# Comparing minibinder variants against RuvC

The target was the crossover junction endodeoxyribonuclease RuvC from candidate phyla bacteria.

Target sequence: MSFLRVLGVDPGYGRTGLGVVDVTGGDATWVWHSVIDTSPESAFVERLAAVRNDVREAIRRFSPTVACVESLFFQTNAKTAMKVGMARGVIMLALADAGLPIVEVTPNQVKQGIAGWGNADKKQVQAMVTRLLKLANPPKPDDAADALALAIVGGLVHRQSRSIG

Starting binder sequence: ESIIERLERIRRRRGDERDRIDFETLRELRAAFRNFREEAGDDLGDEDREIIRFFRWVDGELIDFLLN

Nothing was measured in the laboratory; the structures and all effects on binding are a model's predictions.

## Design 1: A32L and F54A

With A32L and F54A, the binder ranked far better than the starting sequence, which could not be placed reliably on the target. Leu32, in the binder's second helix, lay against target Leu72, Phe74 and Ala81, while Ala54, in the third helix, met target Phe44 and Met86.

Leucine may have filled a hydrophobic space that alanine left open, and removing the ring at position 54 may have let the third helix settle closer. Neither change was tested alone, so the credit belonged to the pair. This design became the running best.

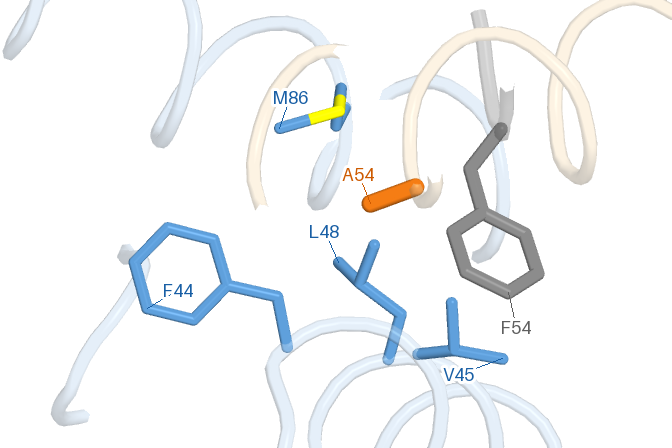
The F54A change, with the old side chain in gray, the new one in orange, and target Phe44, Val45, Leu48 and Met86 in blue. The close-ups each come from a single predicted structure, whose polar contacts are dashed; the discussion ignores those that don't recur across predictions.

## Design 2: D22I and G45S

Adding D22I and G45S had a positive predicted effect. In the binder's second helix, Asp22 had only grazed target Met92 and Ala96, whereas Ile22 packed against both. Ser45, in a binder loop, just brushed target Lys79. Binder Arg18 also gained contact with target Gly99, and binder Phe65 with target Asp97.

Replacing a charge beside a nonpolar patch with a hydrocarbon side chain seemed the likelier source of the gain. Both changes were carried into the new running best.

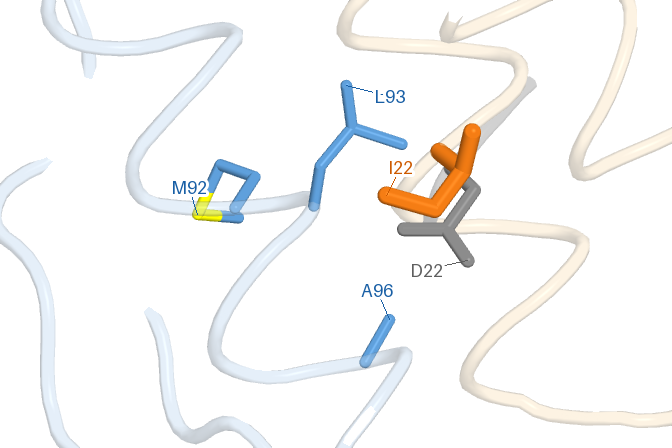
The D22I change beside target Met92, Leu93 and Ala96.

## Design 3: E39Q and D48E

The combination of E39Q and D48E ranked about level with the running best. Gln39, in the binder's second helix, touched target Ala78 more lightly than glutamate had. In the third helix, Glu48 rested against target Lys79 without the salt bridge that Asp48 had made. Neither original contact appeared essential, although packing shifted elsewhere too. The changes were not kept.

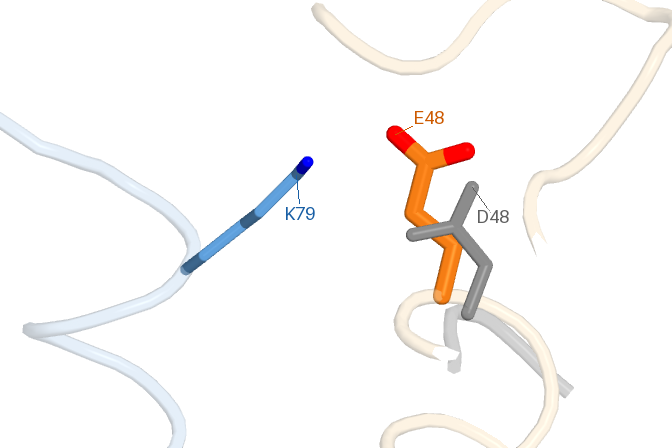
The D48E change next to target Lys79.

## Design 4: D48G and E50D

D48G and E50D were predicted to be harmless. Glycine at binder position 48 gave up the salt bridge to target Lys79. Nearby in the third helix, Asp50 preserved the glutamate's packing against target Phe44 and its hydrogen bond to that residue's backbone. The lost bridge may have mattered little because binder Glu47 also paired with the same lysine. The running best stood.

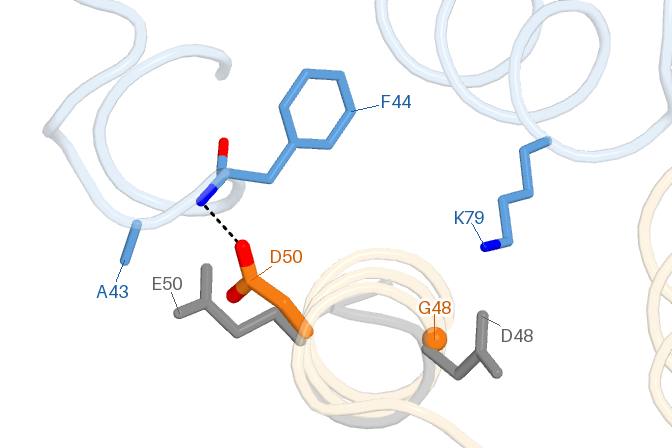
The E50D and D48G changes with target Ala43, Phe44 and Lys79.

## Design 5: L32F and E39G

The computed effect of L32F with E39G was neutral. Binder Leu32 had touched target Phe74 and Ala81; phenylalanine kept the alanine contact and reached target Leu72 and Gly85. Binder Gly39 no longer met target Ala78. The patch around position 32 seemed able to accommodate a larger hydrophobic group without rewarding it, and neither change was retained.

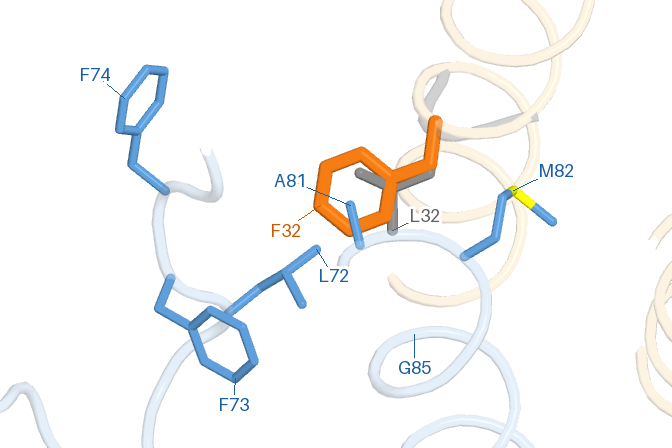
The L32F change among target residues including Leu72, Phe74, Ala81 and Gly85.

## Design 6: R18S and D64E

Introducing R18S and D64E left the ranking about the same. The long Arg18 side chain in the binder's second helix had lain across target Ala96 and Gly99, while serine scarcely reached the alanine. Binder position 64 made no lasting target contact with either acid. The arginine's packing therefore looked dispensable, and the running best was unchanged.

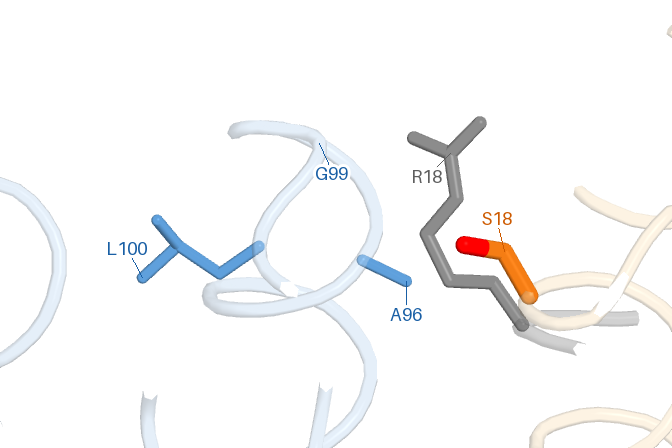
The R18S change near target Ala96, Gly99 and Leu100.

## Design 7: L29M and F65I

L29M together with F65I was computed to be unfavorable. In the binder's second helix, Met29 kept the leucine's contacts with target Gly85 and Met86 but lost target Met82. In the third, Phe65 had spanned target Leu93, Ala96 and Asp97, whereas isoleucine reached only the leucine. Binder Glu47 and Glu50 also stopped packing against target Phe44.

A branched side chain covers less surface than a ring, which could explain the decline, though the methionine may have contributed. Both changes were discarded.

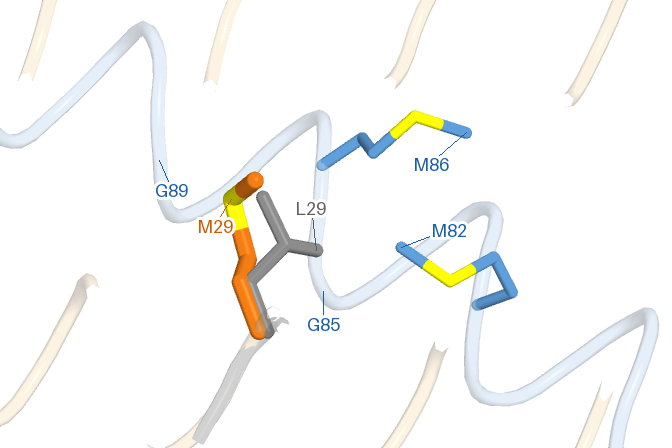
The L29M change with target Met82, Gly85, Met86 and Gly89.

## Design 8: L29S and F65Y

At the same positions, L29S and F65Y had no clear predicted effect. Binder Ser29 made only a glancing contact with target Met82, while binder Tyr65 covered target Leu93, Ala96 and Asp97 as phenylalanine had.

Because most of the packing at position 29 could be lost here, the missing ring became the more plausible explanation for design 7. That remained an inference, since tyrosine might have offset a cost of serine. The pair was not carried forward.

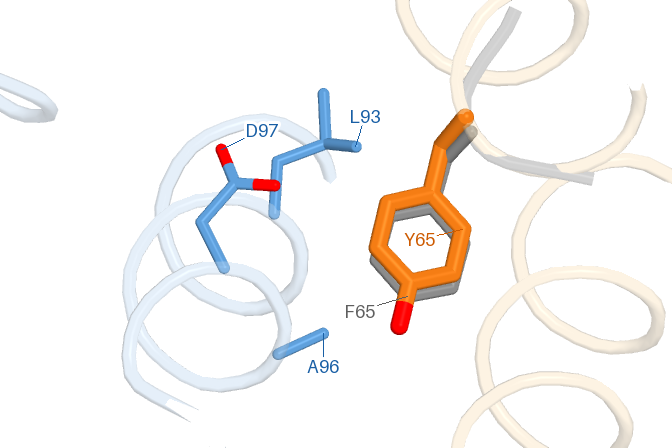
The F65Y change alongside target Leu93, Ala96 and Asp97.

## Design 9: T25V and S45Y

A design carrying T25V and S45Y ranked alongside the running best and did not replace it. Valine is close to threonine in shape, and at position 25 in the binder's second helix either one lay against target Met92. Tyr45 in the binder loop found no stable partner, so its added bulk apparently offered the interface nothing.

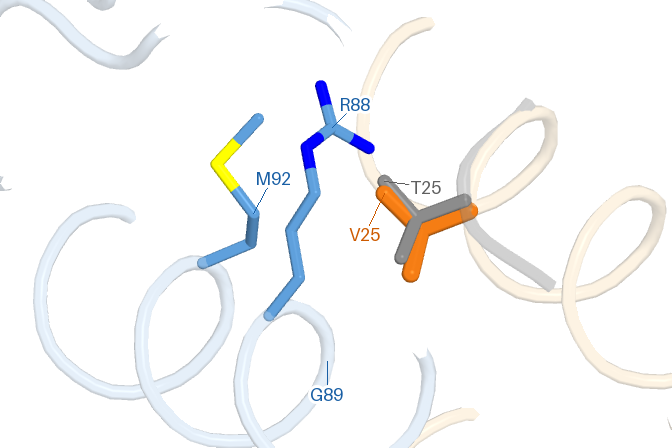
The T25V change near target Arg88, Gly89 and Met92.

## Design 10: E28Q and L67E

E28Q and L67E were computed to be neither favorable nor unfavorable. Glu28 in the binder's second helix had formed a salt bridge with target Arg88. Glutamine hydrogen-bonded to that arginine and also touched target Leu72, which may have made up for the missing charge. Binder position 67 stayed out of steady contact before and after. Neither change was adopted.

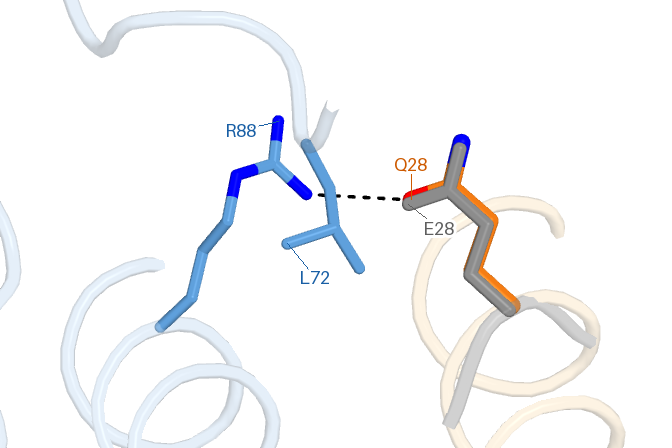
The E28Q change with target Leu72 and Arg88.

## Design 11: E28Q and E61L

Pairing E28Q with E61L was predicted to be harmless. Binder Gln28 again engaged target Arg88 and Leu72. In the third helix, Leu61 exchanged the glutamate's salt bridge to target Arg52 for packing against target Leu93, while binder Trp57 and Leu62 lost contact with target Val90 and Leu93, respectively. Salt bridges open to water often add little net stability, which may have been true here. The running best stayed in place.

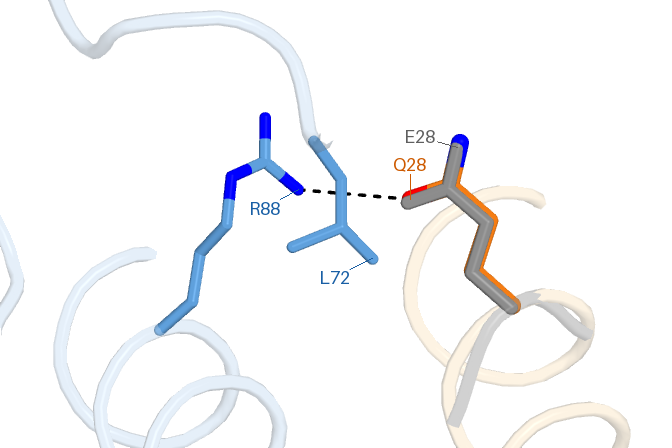
Target Leu72 and Arg88 around the binder's E28Q change.

## Design 12: E39G and E61Q

The ranking hardly moved with E39G and E61Q. Binder Gly39 again lost target Ala78, and binder Gln61 made a hydrogen bond to target Arg52 in place of the salt bridge. Together with design 11, this suggested that position 61 did not need a negative charge. Both changes were set aside.

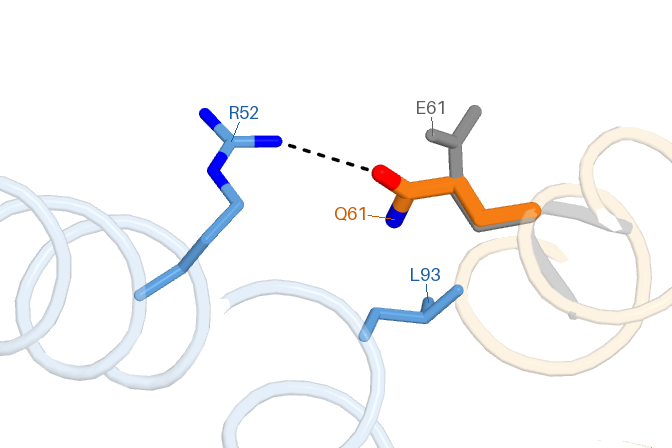
The E61Q change beside target Arg52 and Leu93.

## Design 13: D48W and V58Y

The predicted effect of D48W with V58Y was strongly negative. Val58, in the binder's third helix, had nestled against target Met86, Gly89 and Val90; tyrosine held only the last of these. Binder Trp48 had no steady contact to replace the bridge to target Lys79, and binder Leu32, Glu47 and Trp57 all lost some packing.

A glycine lets a neighboring helix approach closely, so a large ring facing target Gly89 may have pushed the surfaces apart. Position 48 had already lost its bridge without penalty, which pointed toward V58Y, although a cost from tryptophan could not be excluded. The pair was rejected.

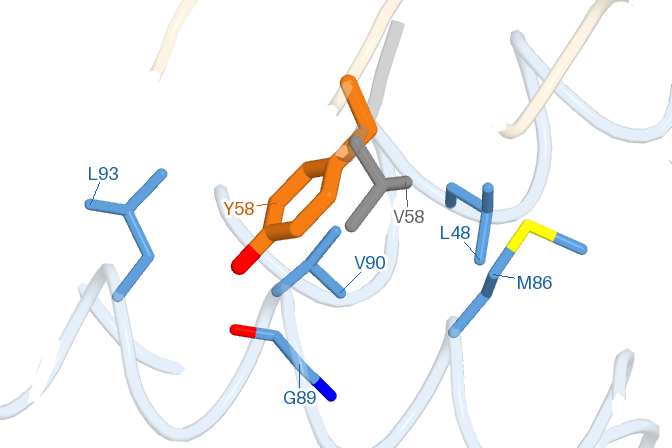
The V58Y change among target Leu48, Met86, Gly89, Val90 and Leu93.

## Design 14: L32Y and F33W

L32Y and F33W came out about even with the running best. Binder Tyr32 kept the leucine's contact with target Ala81 but not with target Phe74, and binder Trp33 leaned on target Met82 as phenylalanine had. This stretch of the second helix seemed to have room for larger rings, but they found no additional partners and were not kept.

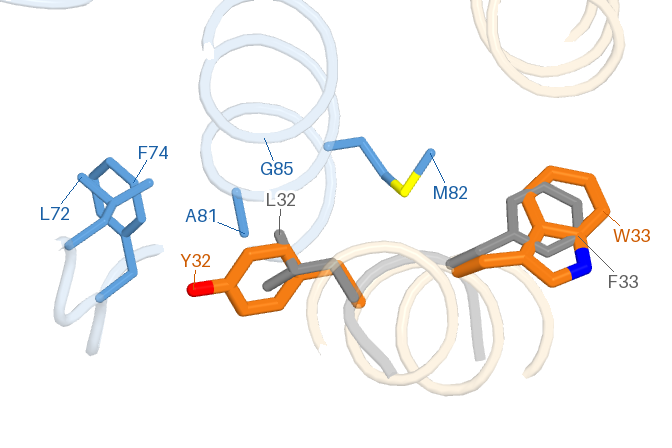
The L32Y and F33W changes with target Leu72, Phe74, Ala81, Met82 and Gly85.

## Design 15: R18S and E61L

Combining R18S and E61L was computed to be neutral. As before, binder Ser18 lost target Gly99 and only skimmed target Ala96, while binder Leu61 traded the bridge to target Arg52 for contact with target Leu93. Their tolerance in a new pairing strengthened the inference that both positions were permissive. The running best remained as it was.

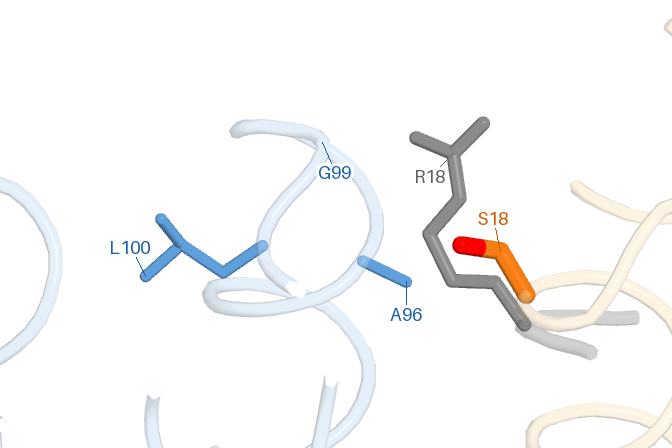
Target Ala96, Gly99 and Leu100 beside the binder's R18S change.

## Design 16: R18K and T25V

R18K with T25V was predicted to be neither helpful nor harmful. Binder Lys18 lay along target Ala96 and Gly99 much as arginine had, consistent with their similarly long, flexible side chains. Binder Val25 maintained the contact with target Met92. These conservative changes were not taken forward.

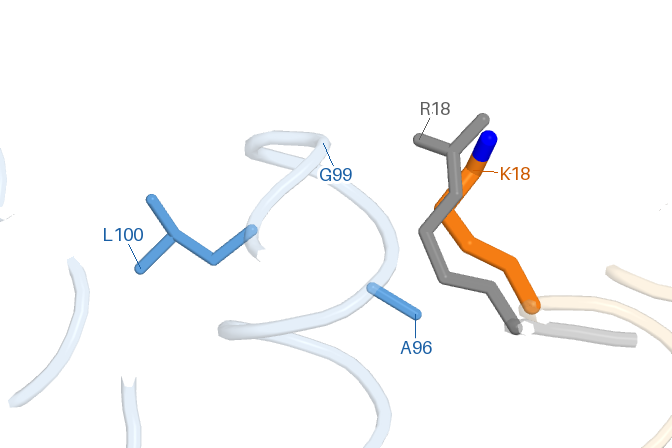
The R18K change next to target Ala96, Gly99 and Leu100.

## Design 17: I4V and T25V

With I4V and T25V, the design ranked much like the running best, which was retained. Position 4, in the binder's first helix, had no persistent target contact in either form, and binder Val25 again met target Met92. In every design containing T25V, binder Val58 lost contact with target Gly89 without an evident penalty, so that contact alone seemed expendable.

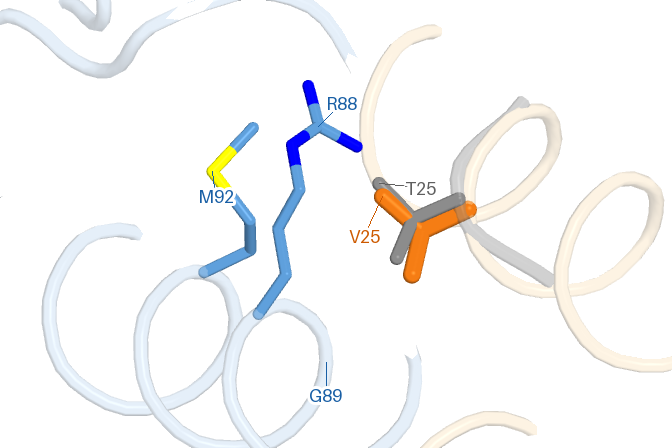
Target Arg88, Gly89 and Met92 around the binder's T25V change.

## Design 18: I22W and E47D

I22W and E47D were predicted to be harmful. Binder Trp22 kept the isoleucine's contacts with target Met92 and Ala96 and extended to target Leu93 and Ile102. In the third helix, Asp47 preserved the salt bridges to target Lys79 and Lys83 but lost the glutamate's packing against target Phe44 and Lys79. Binder Ile51 and Val58 also slipped off target Met82 and Met86, respectively.

The tryptophan may have gained its reach at the expense of the overall fit, or the shorter acid may have weakened the other end of the interface. The causes could not be separated, and both changes were dropped.

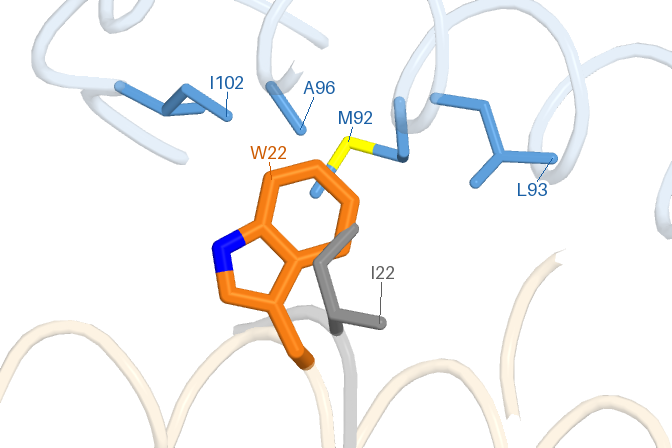
The I22W change among target Met92, Leu93, Ala96 and Ile102.

## Design 19: N35D and R53E

The predicted effect of N35D and R53E was negligible. Before and after, binder position 35 only grazed target Ala78, and binder position 53 only grazed target Val45. Even a charge reversal was tolerated, probably because these side chains sat at the rim of the interface. Neither change was kept.

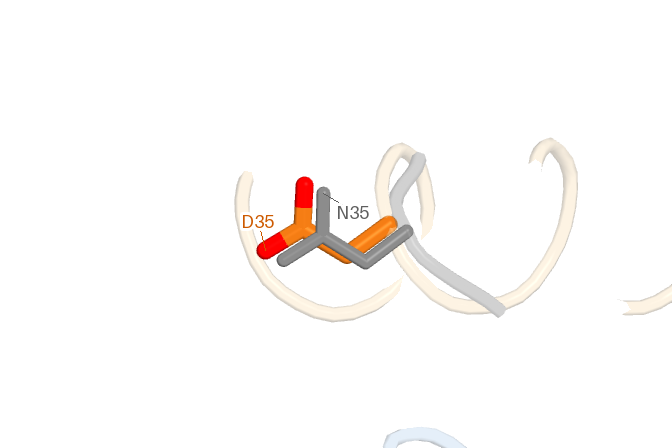
The N35D change, with no target residue near enough to be shown.

## The best design overall

Design 2 was the best overall. It carried D22I, A32L, G45S and F54A, ranked far better than the start, and had a confidently predicted interface.

Final binder sequence: ESIIERLERIRRRRGDERDRIIFETLRELRALFRNFREEAGDDLSDEDREIIRAFRWVDGELIDFLLN

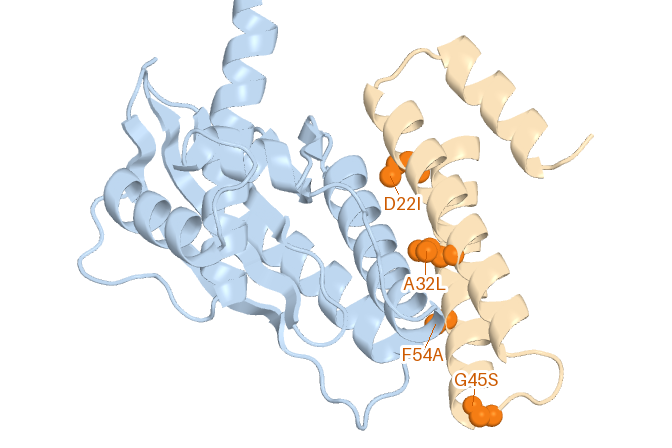
The whole final complex, with the target in pale blue, the binder in pale orange, and side chains that differ from the start as orange spheres.

## What this target wants from a binder

The predictions favored a largely hydrophobic face, formed by the binder's second and third helices, laid along the target's helical stretch from Ala78 to Asp97. The preferred combination had isoleucine at binder position 22 against target Met92 and Ala96, and leucine at 32 against target Phe74 and Ala81, where aromatic rings were also tolerated. It had compact side chains at 54 and 58, alanine and valine, near target Met86, and phenylalanine or tyrosine at 65 over target Leu93, Ala96 and Asp97. Each of these preferences was inferred from paired changes.

Binder Ile21, Phe36, Ile51, Phe55, Trp57 and Leu62 also supplied modelled packing but were never varied. Among the polar residues, binder Glu47 both packed against target Phe44 and paired with target Lys79 and Lys83, making glutamate the safer choice there. The salt bridges from binder positions 28, 48 and 61 appeared replaceable.

The predictions argued most strongly against large rings at binder positions 54 and 58. They also cautioned against aspartate at 22, losing the ring at 65, and combining tryptophan at 22 with a shorter acid at 47. Overall, they favored side chains sized to the available space over those that simply reached more of the target.